The target is a right-handed beta helix domain-containing protein from Erysipelotrichales.

Target sequence: MRVIKNQTFDEERALYGSNQVEIVGCQFDGDADGESACKECSNLIVNDCYFNLRYPFWHNHTLSIKESTLTENCRAALWYSSDITIDNTSMLGIKALRECHHVKINDCTIQSPEFGWSVDDIEMN

Starting nanobody, numbered sequentially along its chain: QVQLQESGGGLVQAGGSLRLSCAASGNILSYNGMGWYRQAPGKEREFVAGITLFGRTDYADSVKGRFTISRDNAKNTVYLQMNSLKPEDTAVYYCAVARLSRFRDLGVINYWGQGTQVTVSS

Predicted starting complex, target first:
Amino acid sequence: MRVIKNQTFDEERALYGSNQVEIVGCQFDGDADGESACKECSNLIVNDCYFNLRYPFWHNHTLSIKESTLTENCRAALWYSSDITIDNTSMLGIKALRECHHVKINDCTIQSPEFGWSVDDIEMN
Amino acid sequence: QVQLQESGGGLVQAGGSLRLSCAASGNILSYNGMGWYRQAPGKEREFVAGITLFGRTDYADSVKGRFTISRDNAKNTVYLQMNSLKPEDTAVYYCAVARLSRFRDLGVINYWGQGTQVTVSS
């Protein structure tokens, strides 16, 4: 598994199509509205990352997020995705988690208007 | 935009205690960890203590067991309880916003408070 550490991304579709990647201590933030970070990824592990741009994690298959922050600027995070585990993470953007399957959420802070629409097989603790 | 205001510093005798406060603007503690740092005259700024968004803490070896970092998200405030103070703890103490758990990497810290002086006399 490839590990990406301590990087800052602000371009559109940062890390598009990544497979079997772990990102650690990365920030997704910049002056441009660099939307769609981590789109079309598979087997992605996210640890201690900060997301401040729109539409992260669209079309993901097998995704683990822990110890991370999705700010209020992360509108529509986690759409069209499956096999998702989210632990100890803050999700503050509107419309987080839509059209998803097999979702497990543990010990998270969720303040997301319209959260969890059309989500199949979700477990929240 | 980000505003951090330290308070609670002062003069104290060795062996004494002080509690520093850091009031943060806006909703900063909802998205961020925070750290305390210090700078003595003629020395580089150094890490003292950090606390993640989810409450995990880290301490410099020189203060471990004597200092405690805590947060009160409802008051948008972070605290540093300093016990068993020593003259070598004399410094200006700064709070800072930490987006990531890399508290010890001062190069990634973008937002600093103005600092509060702590002086520990013999």

All structures and changes in binding described here are computed predictions, not laboratory measurements.

## Design 1: G33M+R104P+L106V

The starting nanobody is the first reference. Its Gly33 in CDR1 and its Arg104 and Leu106 in CDR3 make no stable contact with the target. G33M+R104P+L106V is predicted to render the binder far more potent at binding, and this design becomes the reference.

The new residues make no stable contact either, but the binder shifts position. Its Leu29 replaces its Tyr31 against target Leu92, its Asn32 hydrogen-bonds to the backbone of target Glu67, and its Phe54 reaches target Cys108. The edits probably act indirectly, through loop shape.

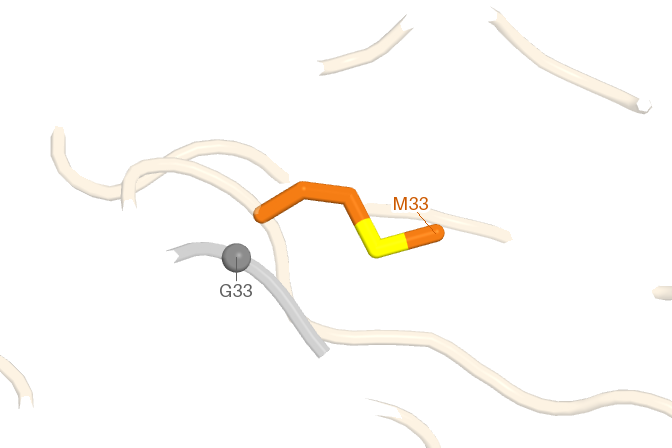
G33M is shown with the old residue in gray and the new in orange, with no target residue (otherwise blue) near enough to draw. In every panel, a dashed line is a polar contact in that particular model; the discussion ignores those that don't recur across predictions.

## Design 2: P104R

P104R restores arginine in place of binder Pro104, which has no steady partner on the target. In this binder, the edit boosts predicted binding and is carried forward.

Arg104 also lacks a partner, so contacts do not explain the gain. Proline may constrain CDR3 unfavorably, which suggests that the earlier improvement comes from G33M, L106V or both.

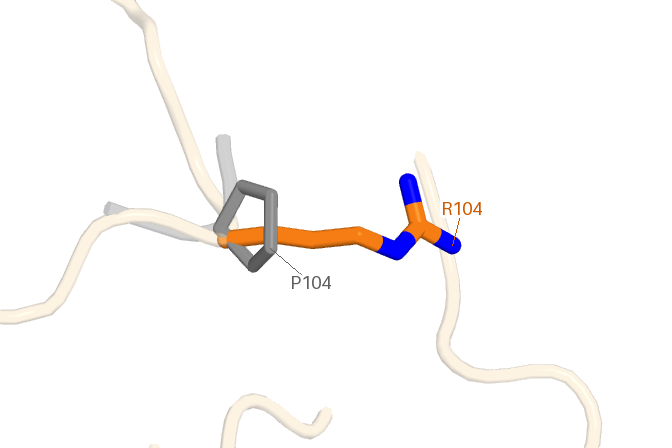
P104R is shown, with no target residue close enough to draw.

## Design 3: M33I

M33I replaces binder Met33, which makes no lasting target contact. Grafting it onto the reference greatly loosens the modelled grip, and it is set aside.

Ile33 makes no lasting contact either. Its branched side chain may fit this version of the binder's loops poorly, but the contacts offer no explanation.

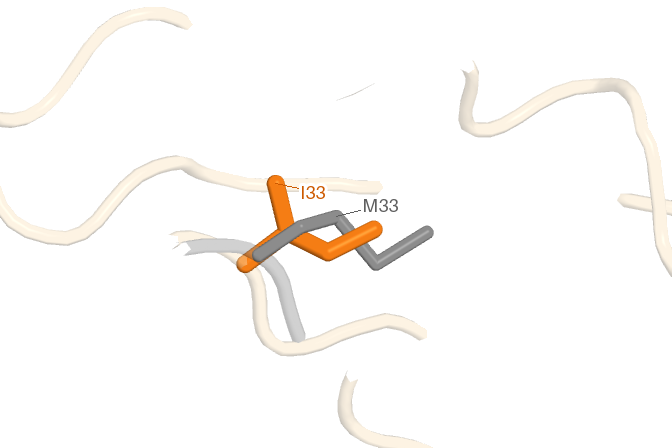
M33I is shown, with no target residue within drawing range.

## Design 4: R99W

Binder Arg99 forms a salt bridge with target Asp29, hydrogen-bonds to Gln27 and lies against Tyr50. R99W is expected to make the binder far less potent than the reference.

Trp99 rests on target Gln27 and Tyr50 without the polar bonds, and binder Arg102 loses its hydrogen bond to the backbone of target Gly25. Aromatic packing apparently cannot replace a positive charge beside the aspartate.

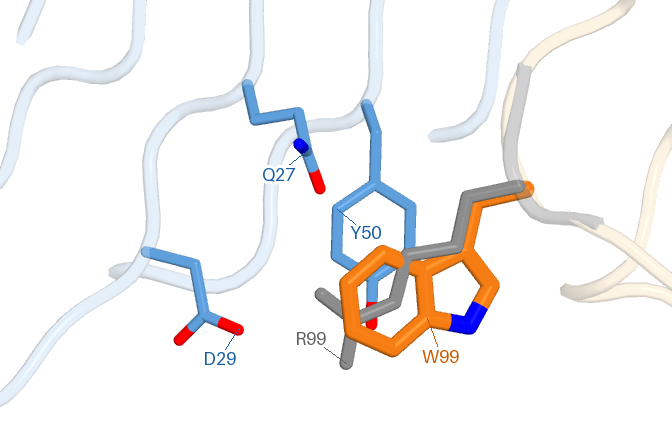
R99W is shown with target Gln27, Asp29 and Tyr50.

## Design 5: T52P

Binder Thr52, in CDR2, only grazes target Glu67. T52P reduces computed binding and is not kept.

Pro52 has no steady contact. Binder Leu29 and Ser30 gain backbone hydrogen bonds to target Ser90 and Thr69, respectively. However, binder Asn32 loses its bond to target Glu67, and CDR3 loses packing against target Cys49 and Asn6. Proline's rigid backbone may reseat the loops at a net cost.

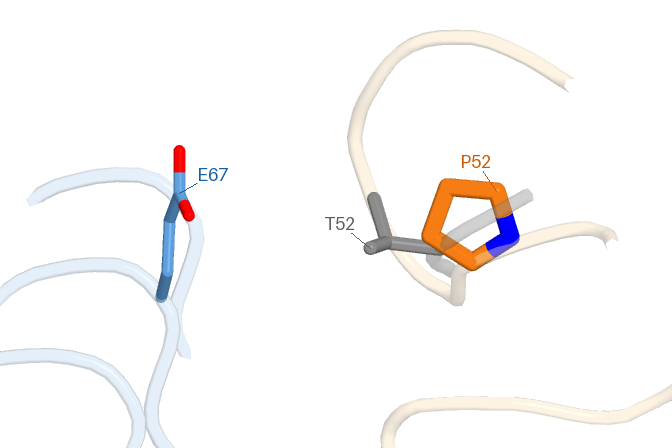
T52P is shown with target Glu67.

## Design 6: N32P+L53N+A98G+V106L

Binder Asn32 bonds to the backbone of target Glu67, and binder Leu53 brushes target Ser90, while the binder's Ala98 and Val106 have no steady partners. Grafting these edits onto the reference sharply weakens its predicted grip.

Pro32 cannot donate a hydrogen bond and merely skims target Thr69, while Asn53 still brushes Ser90. Binder Phe54 leaves target Cys108, although binder Arg99 gains a hydrogen bond to target Tyr50. Proline may distort CDR1, but its effect is not isolated.

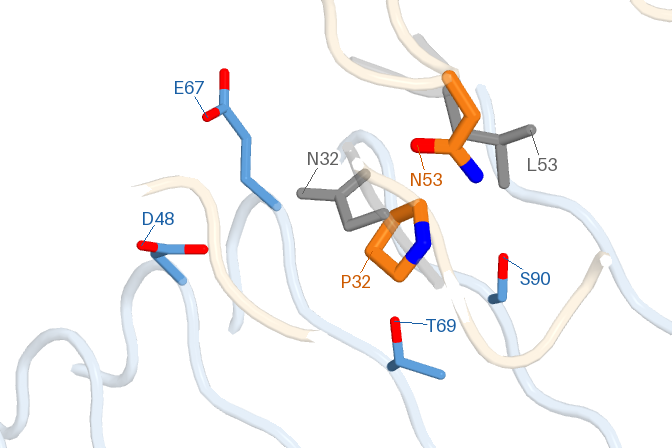
N32P and L53N are shown with target Asp48, Glu67, Thr69 and Ser90.

## Design 7: N27D+N32G+F54E

Binder Asn27 grazes target Glu72, Asn32 bonds to target Glu67, and Phe54 covers target Asn88, Thr89 and Cys108. Together, the edits are predicted to leave the binder far less potent than the reference.

No reliable binding position emerges. Losing the aromatic ring and bringing negative charges toward an acidic surface are both plausible causes.

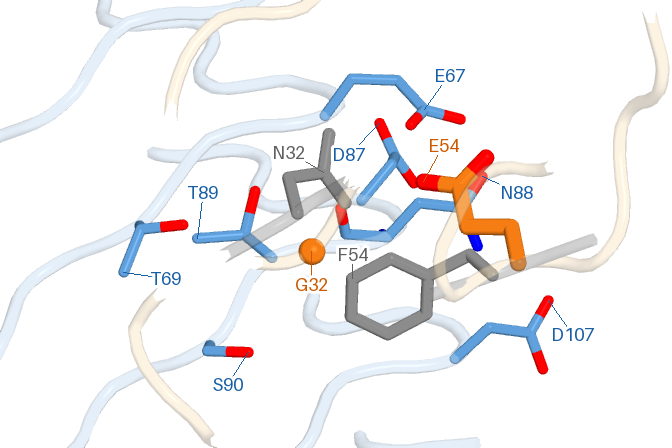
F54E and N32G are laid onto the reference pose near target Glu67, Thr69, Asn88, Thr89 and Asp107.

## Design 8: L29F+S30A+N32A+F54S

Binder Leu29 rests on target Leu92, and Ser30 lightly meets target Tyr50, Thr69, Thr71 and Leu92. Both change along with the hydrogen-bonding Asn32 and the aromatic Phe54. In this binder, the combination greatly reduces modelled binding.

Phe29 lies against target Leu92 and Thr109 and gains a backbone hydrogen bond to Ser90. The alanines make only glancing contact, Ser54 retains only target Asn88, and binder Arg99 loses its bond to target Gln27. These losses seem to outweigh the added contact at position 29.

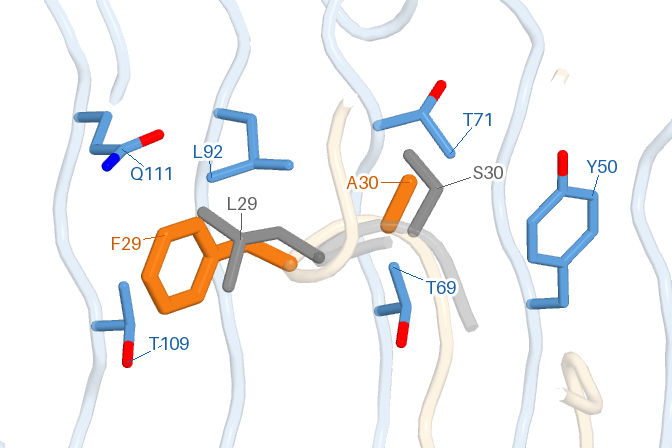
L29F and S30A are shown with target Tyr50, Thr69, Thr71, Leu92, Thr109 and Gln111.

## Design 9: L29S+F54Q+L100T+S101Y

Binder Leu100 sits against target Gly25, Gln27 and Cys49, and Ser101 holds target Asp48 through backbone and side-chain hydrogen bonds. They are edited alongside the binder's packing residues Leu29 and Phe54. Grafting the set onto the reference loosens its predicted grip severely.

The binder cannot be placed with confidence. Turning hydrophobic residues polar in every CDR probably removes too much packing, and tyrosine may crowd Asp48.

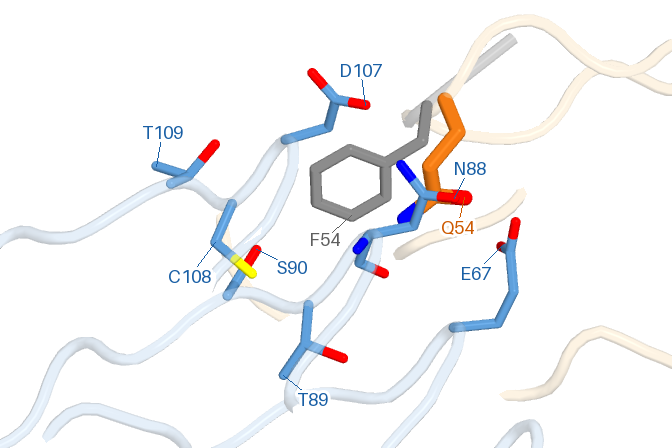
F54Q is laid onto the reference pose beside target Asn88, Thr89 and Cys108.

## Design 10: L29Y+N32A+F54I+L100Q

Binder Leu29, Phe54 and Leu100 pack around target Leu92, Asn88 and Gln27, respectively, while binder Asn32 bonds to target Glu67. Editing them together is expected to render the binder far less potent than the reference.

The pose is too uncertain to assign contacts. Ile54 is still hydrophobic but lacks a flat ring, which may matter, although the other edits could equally be responsible.

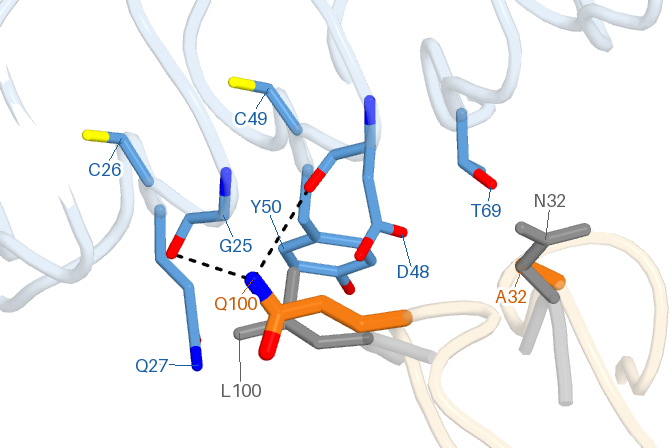
L100Q and N32A are shown with target Gly25, Gln27, Cys49 and Thr69.

## Design 11: S30T

S30T adds a methyl group to binder Ser30, which skims target Tyr50, Thr69, Thr71 and Leu92. The edit leaves predicted binding about the same, and the reference stands.

Thr30 settles against target Thr69 and Thr71, while binder Arg99 loses its hydrogen bond to target Gln27. The gain and the loss may cancel.

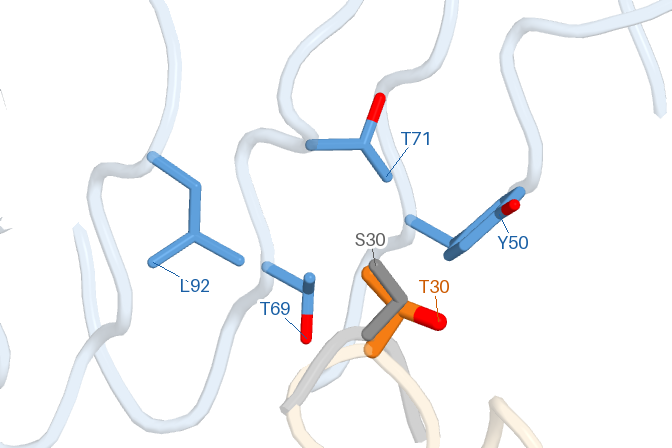
S30T is shown with target Tyr50, Thr69, Thr71 and Leu92.

## Design 12: L29S+T52R+F54S+S101H

Binder Leu29 and Phe54 lie on the target's Leu92 and Asn88 patches, Thr52 grazes target Glu67, and Ser101 bonds to target Asp48. Adding these edits to the reference greatly weakens its computed grip.

No dependable pose results. Arginine could in principle pair with Glu67, but any benefit appears to be overwhelmed, perhaps because the small serines give up packing.

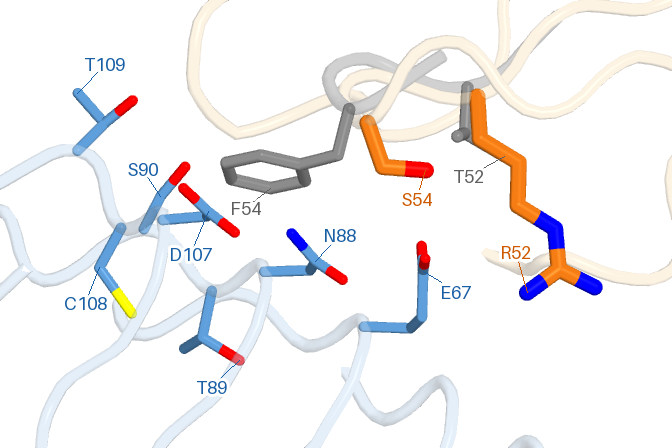
F54S and T52R are laid onto the reference pose near target Glu67, Asn88, Thr89 and Cys108.

## Design 13: R56V+S101H+R102F

Binder Arg56 lightly touches target Glu67, and Ser101 bonds to target Asp48. Binder Arg102 hydrogen-bonds to target Asn6 and the Gly25 backbone. Replacing all three is predicted to make the binder far less potent than the reference.

Its placement is uncertain. Valine and phenylalanine side chains offer neither hydrogen bonds nor positive charge, which probably suits this polar surface poorly, and histidine may also contribute.

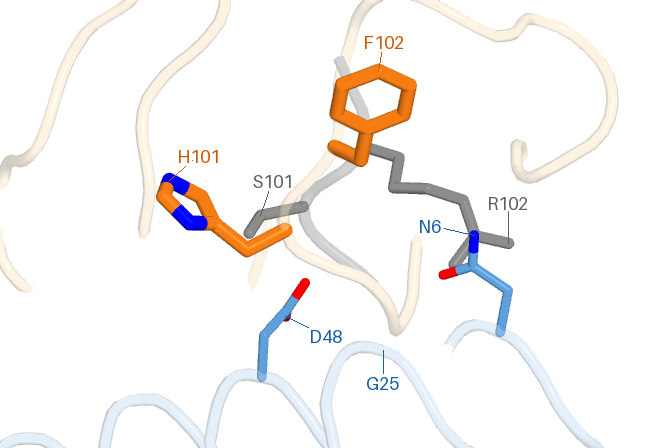
R102F and S101H are laid onto the reference pose beside target Asn6, Gly25 and Asp48.

## Design 14: S30R+M33I+L53N+A98G

Binder Ser30 sits loosely by target Tyr50, Thr69, Thr71 and Leu92, and Leu53 brushes target Ser90. Binder Met33 and Ala98 have no steady contacts. In this binder, the combination boosts predicted binding, and the design becomes the reference.

Arg30 forms a salt bridge with target Glu72, hydrogen-bonds to Tyr50 and Asn52, and lies along Thr71 and Glu72. The other edited residues gain no contacts. Binder Leu29 reaches target Gln111, while binder Asn32 releases target Glu67.

Arginine's reach and charge are a plausible explanation, though no design isolates S30R. M33I is unfavorable alone, so its cost is either outweighed here or dependent on its neighbors.

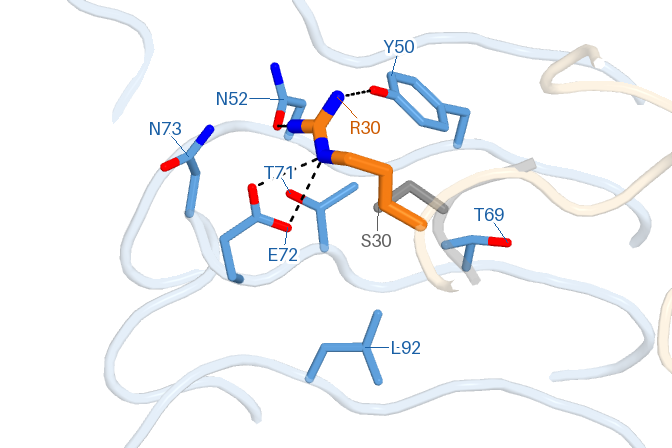
S30R is shown with target Tyr50, Asn52, Thr71 and Glu72.

## Design 15: N27K+F54T+R102L

Binder Asn27 now hydrogen-bonds to target Glu72, Phe54 still covers target Asn88, Thr89 and Cys108, and Arg102 holds target Asn6 and Gly25. Grafting the edits onto the reference greatly loosens its modelled grip.

No trustworthy pose is found. Giving up the CDR2 ring together with the CDR3 arginine may remove support at both ends of the site.

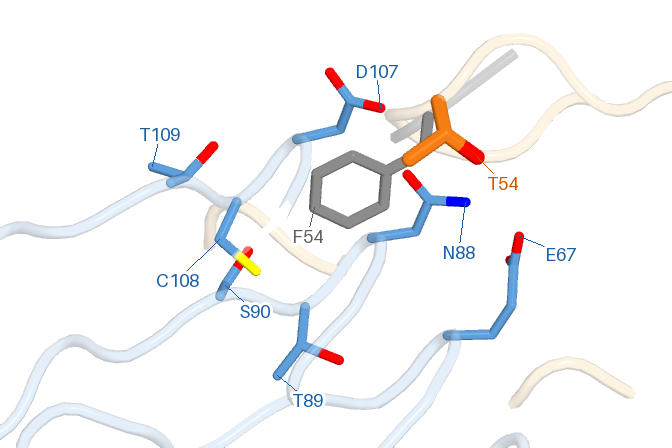
F54T is laid onto the reference pose beside target Asn88, Thr89 and Cys108.

## Design 16: Y31H

Binder Tyr31 contacts target Thr69, Glu72 and Leu92 in the starting complex, but has no steady partner in the reference. Y31H is expected to render the binder far less potent.

His31 has no steady partner either, and the pose shifts. Direct contacts do not explain the loss, but the larger ring may support the arrangement of the loops.

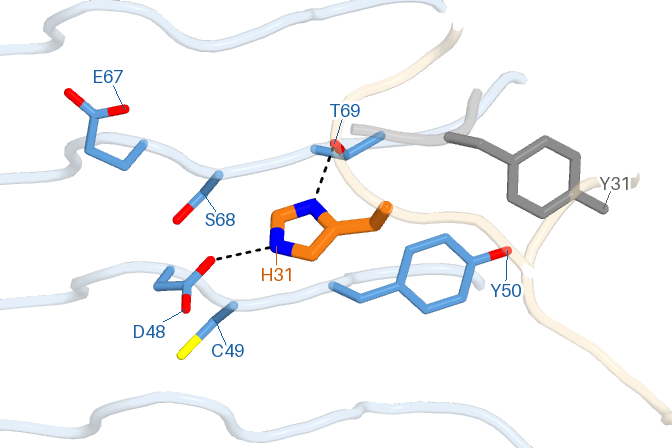
Y31H is shown with target Asp48, Tyr50, Glu67 and Thr69.

## Design 17: S101L

Binder Ser101 engages target Asp48 through both backbone and hydroxyl. S101L reduces predicted binding and is not kept.

Leu101 preserves the backbone bond and rests against target Asp48 and Glu67, but the side-chain bond disappears. Binder Leu29 also loses its packing on target Leu92 and Gln111. A nonpolar group is probably a poor replacement for a hydroxyl beside these carboxylates.

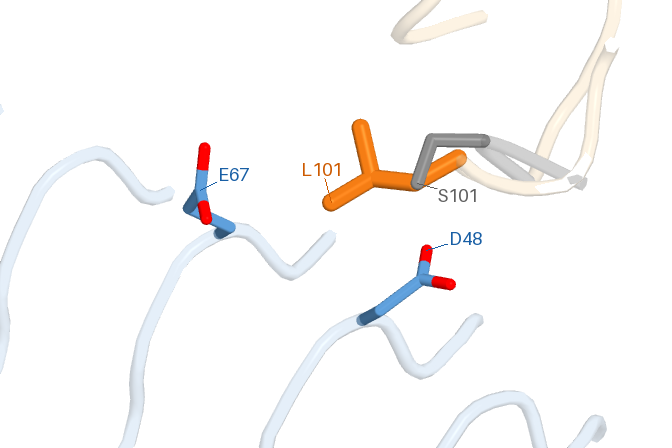
S101L is shown with target Asp48 and Glu67.

## What the predictions favor

Design 14 is the best overall, with far better predicted binding than the start, from which it differs by S30R+G33I+L53N+A98G+L106V.

Final sequence: QVQLQESGGGLVQAGGSLRLSCAASGNILRYNIMGWYRQAPGKEREFVAGITNFGRTDYADSVKGRFTISRDNAKNTVYLQMNSLKPEDTAVYYCAVGRLSRFRDVGVINYWGQGTQVTVSS

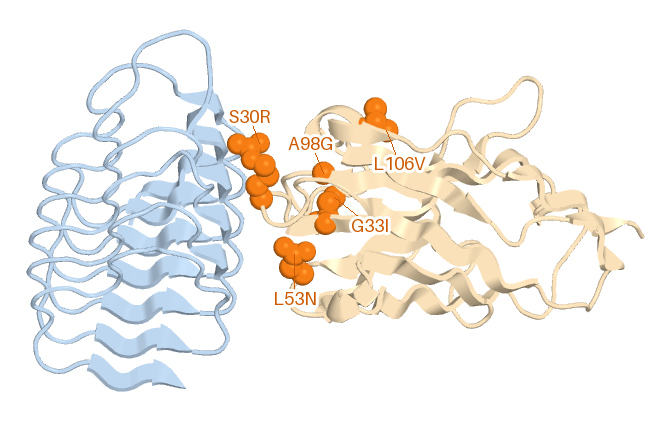
The final complex shows the target in pale blue and the binder in pale orange, with side chains that differ from the start as orange spheres.

The predictions favor positive charges and hydrogen-bond donors facing this target's acidic and polar groups. Binder Arg30, Arg56 and Arg99 pair with target Glu72, Glu67 and Asp29, respectively. Binder Arg102 bonds to target Asn6 and Gly25, binder Asn27 to target Glu72, and the small Ser101 to target Asp48.

Hydrophobic side chains complete the modelled interface: binder Leu29 on target Leu92, Thr109 and Gln111, Phe54 on target Asn88, Thr89 and Cys108, and Leu100 around target Gln27 and Cys49. Every design lacking Phe54 fares far worse, though each carries other edits too.

The predictions argue against tryptophan at binder position 99, leucine at 101, histidine at 31, and proline at 52 or 104. They also call for care at positions such as 31 and 33, which can strongly change computed binding without steadily touching the target.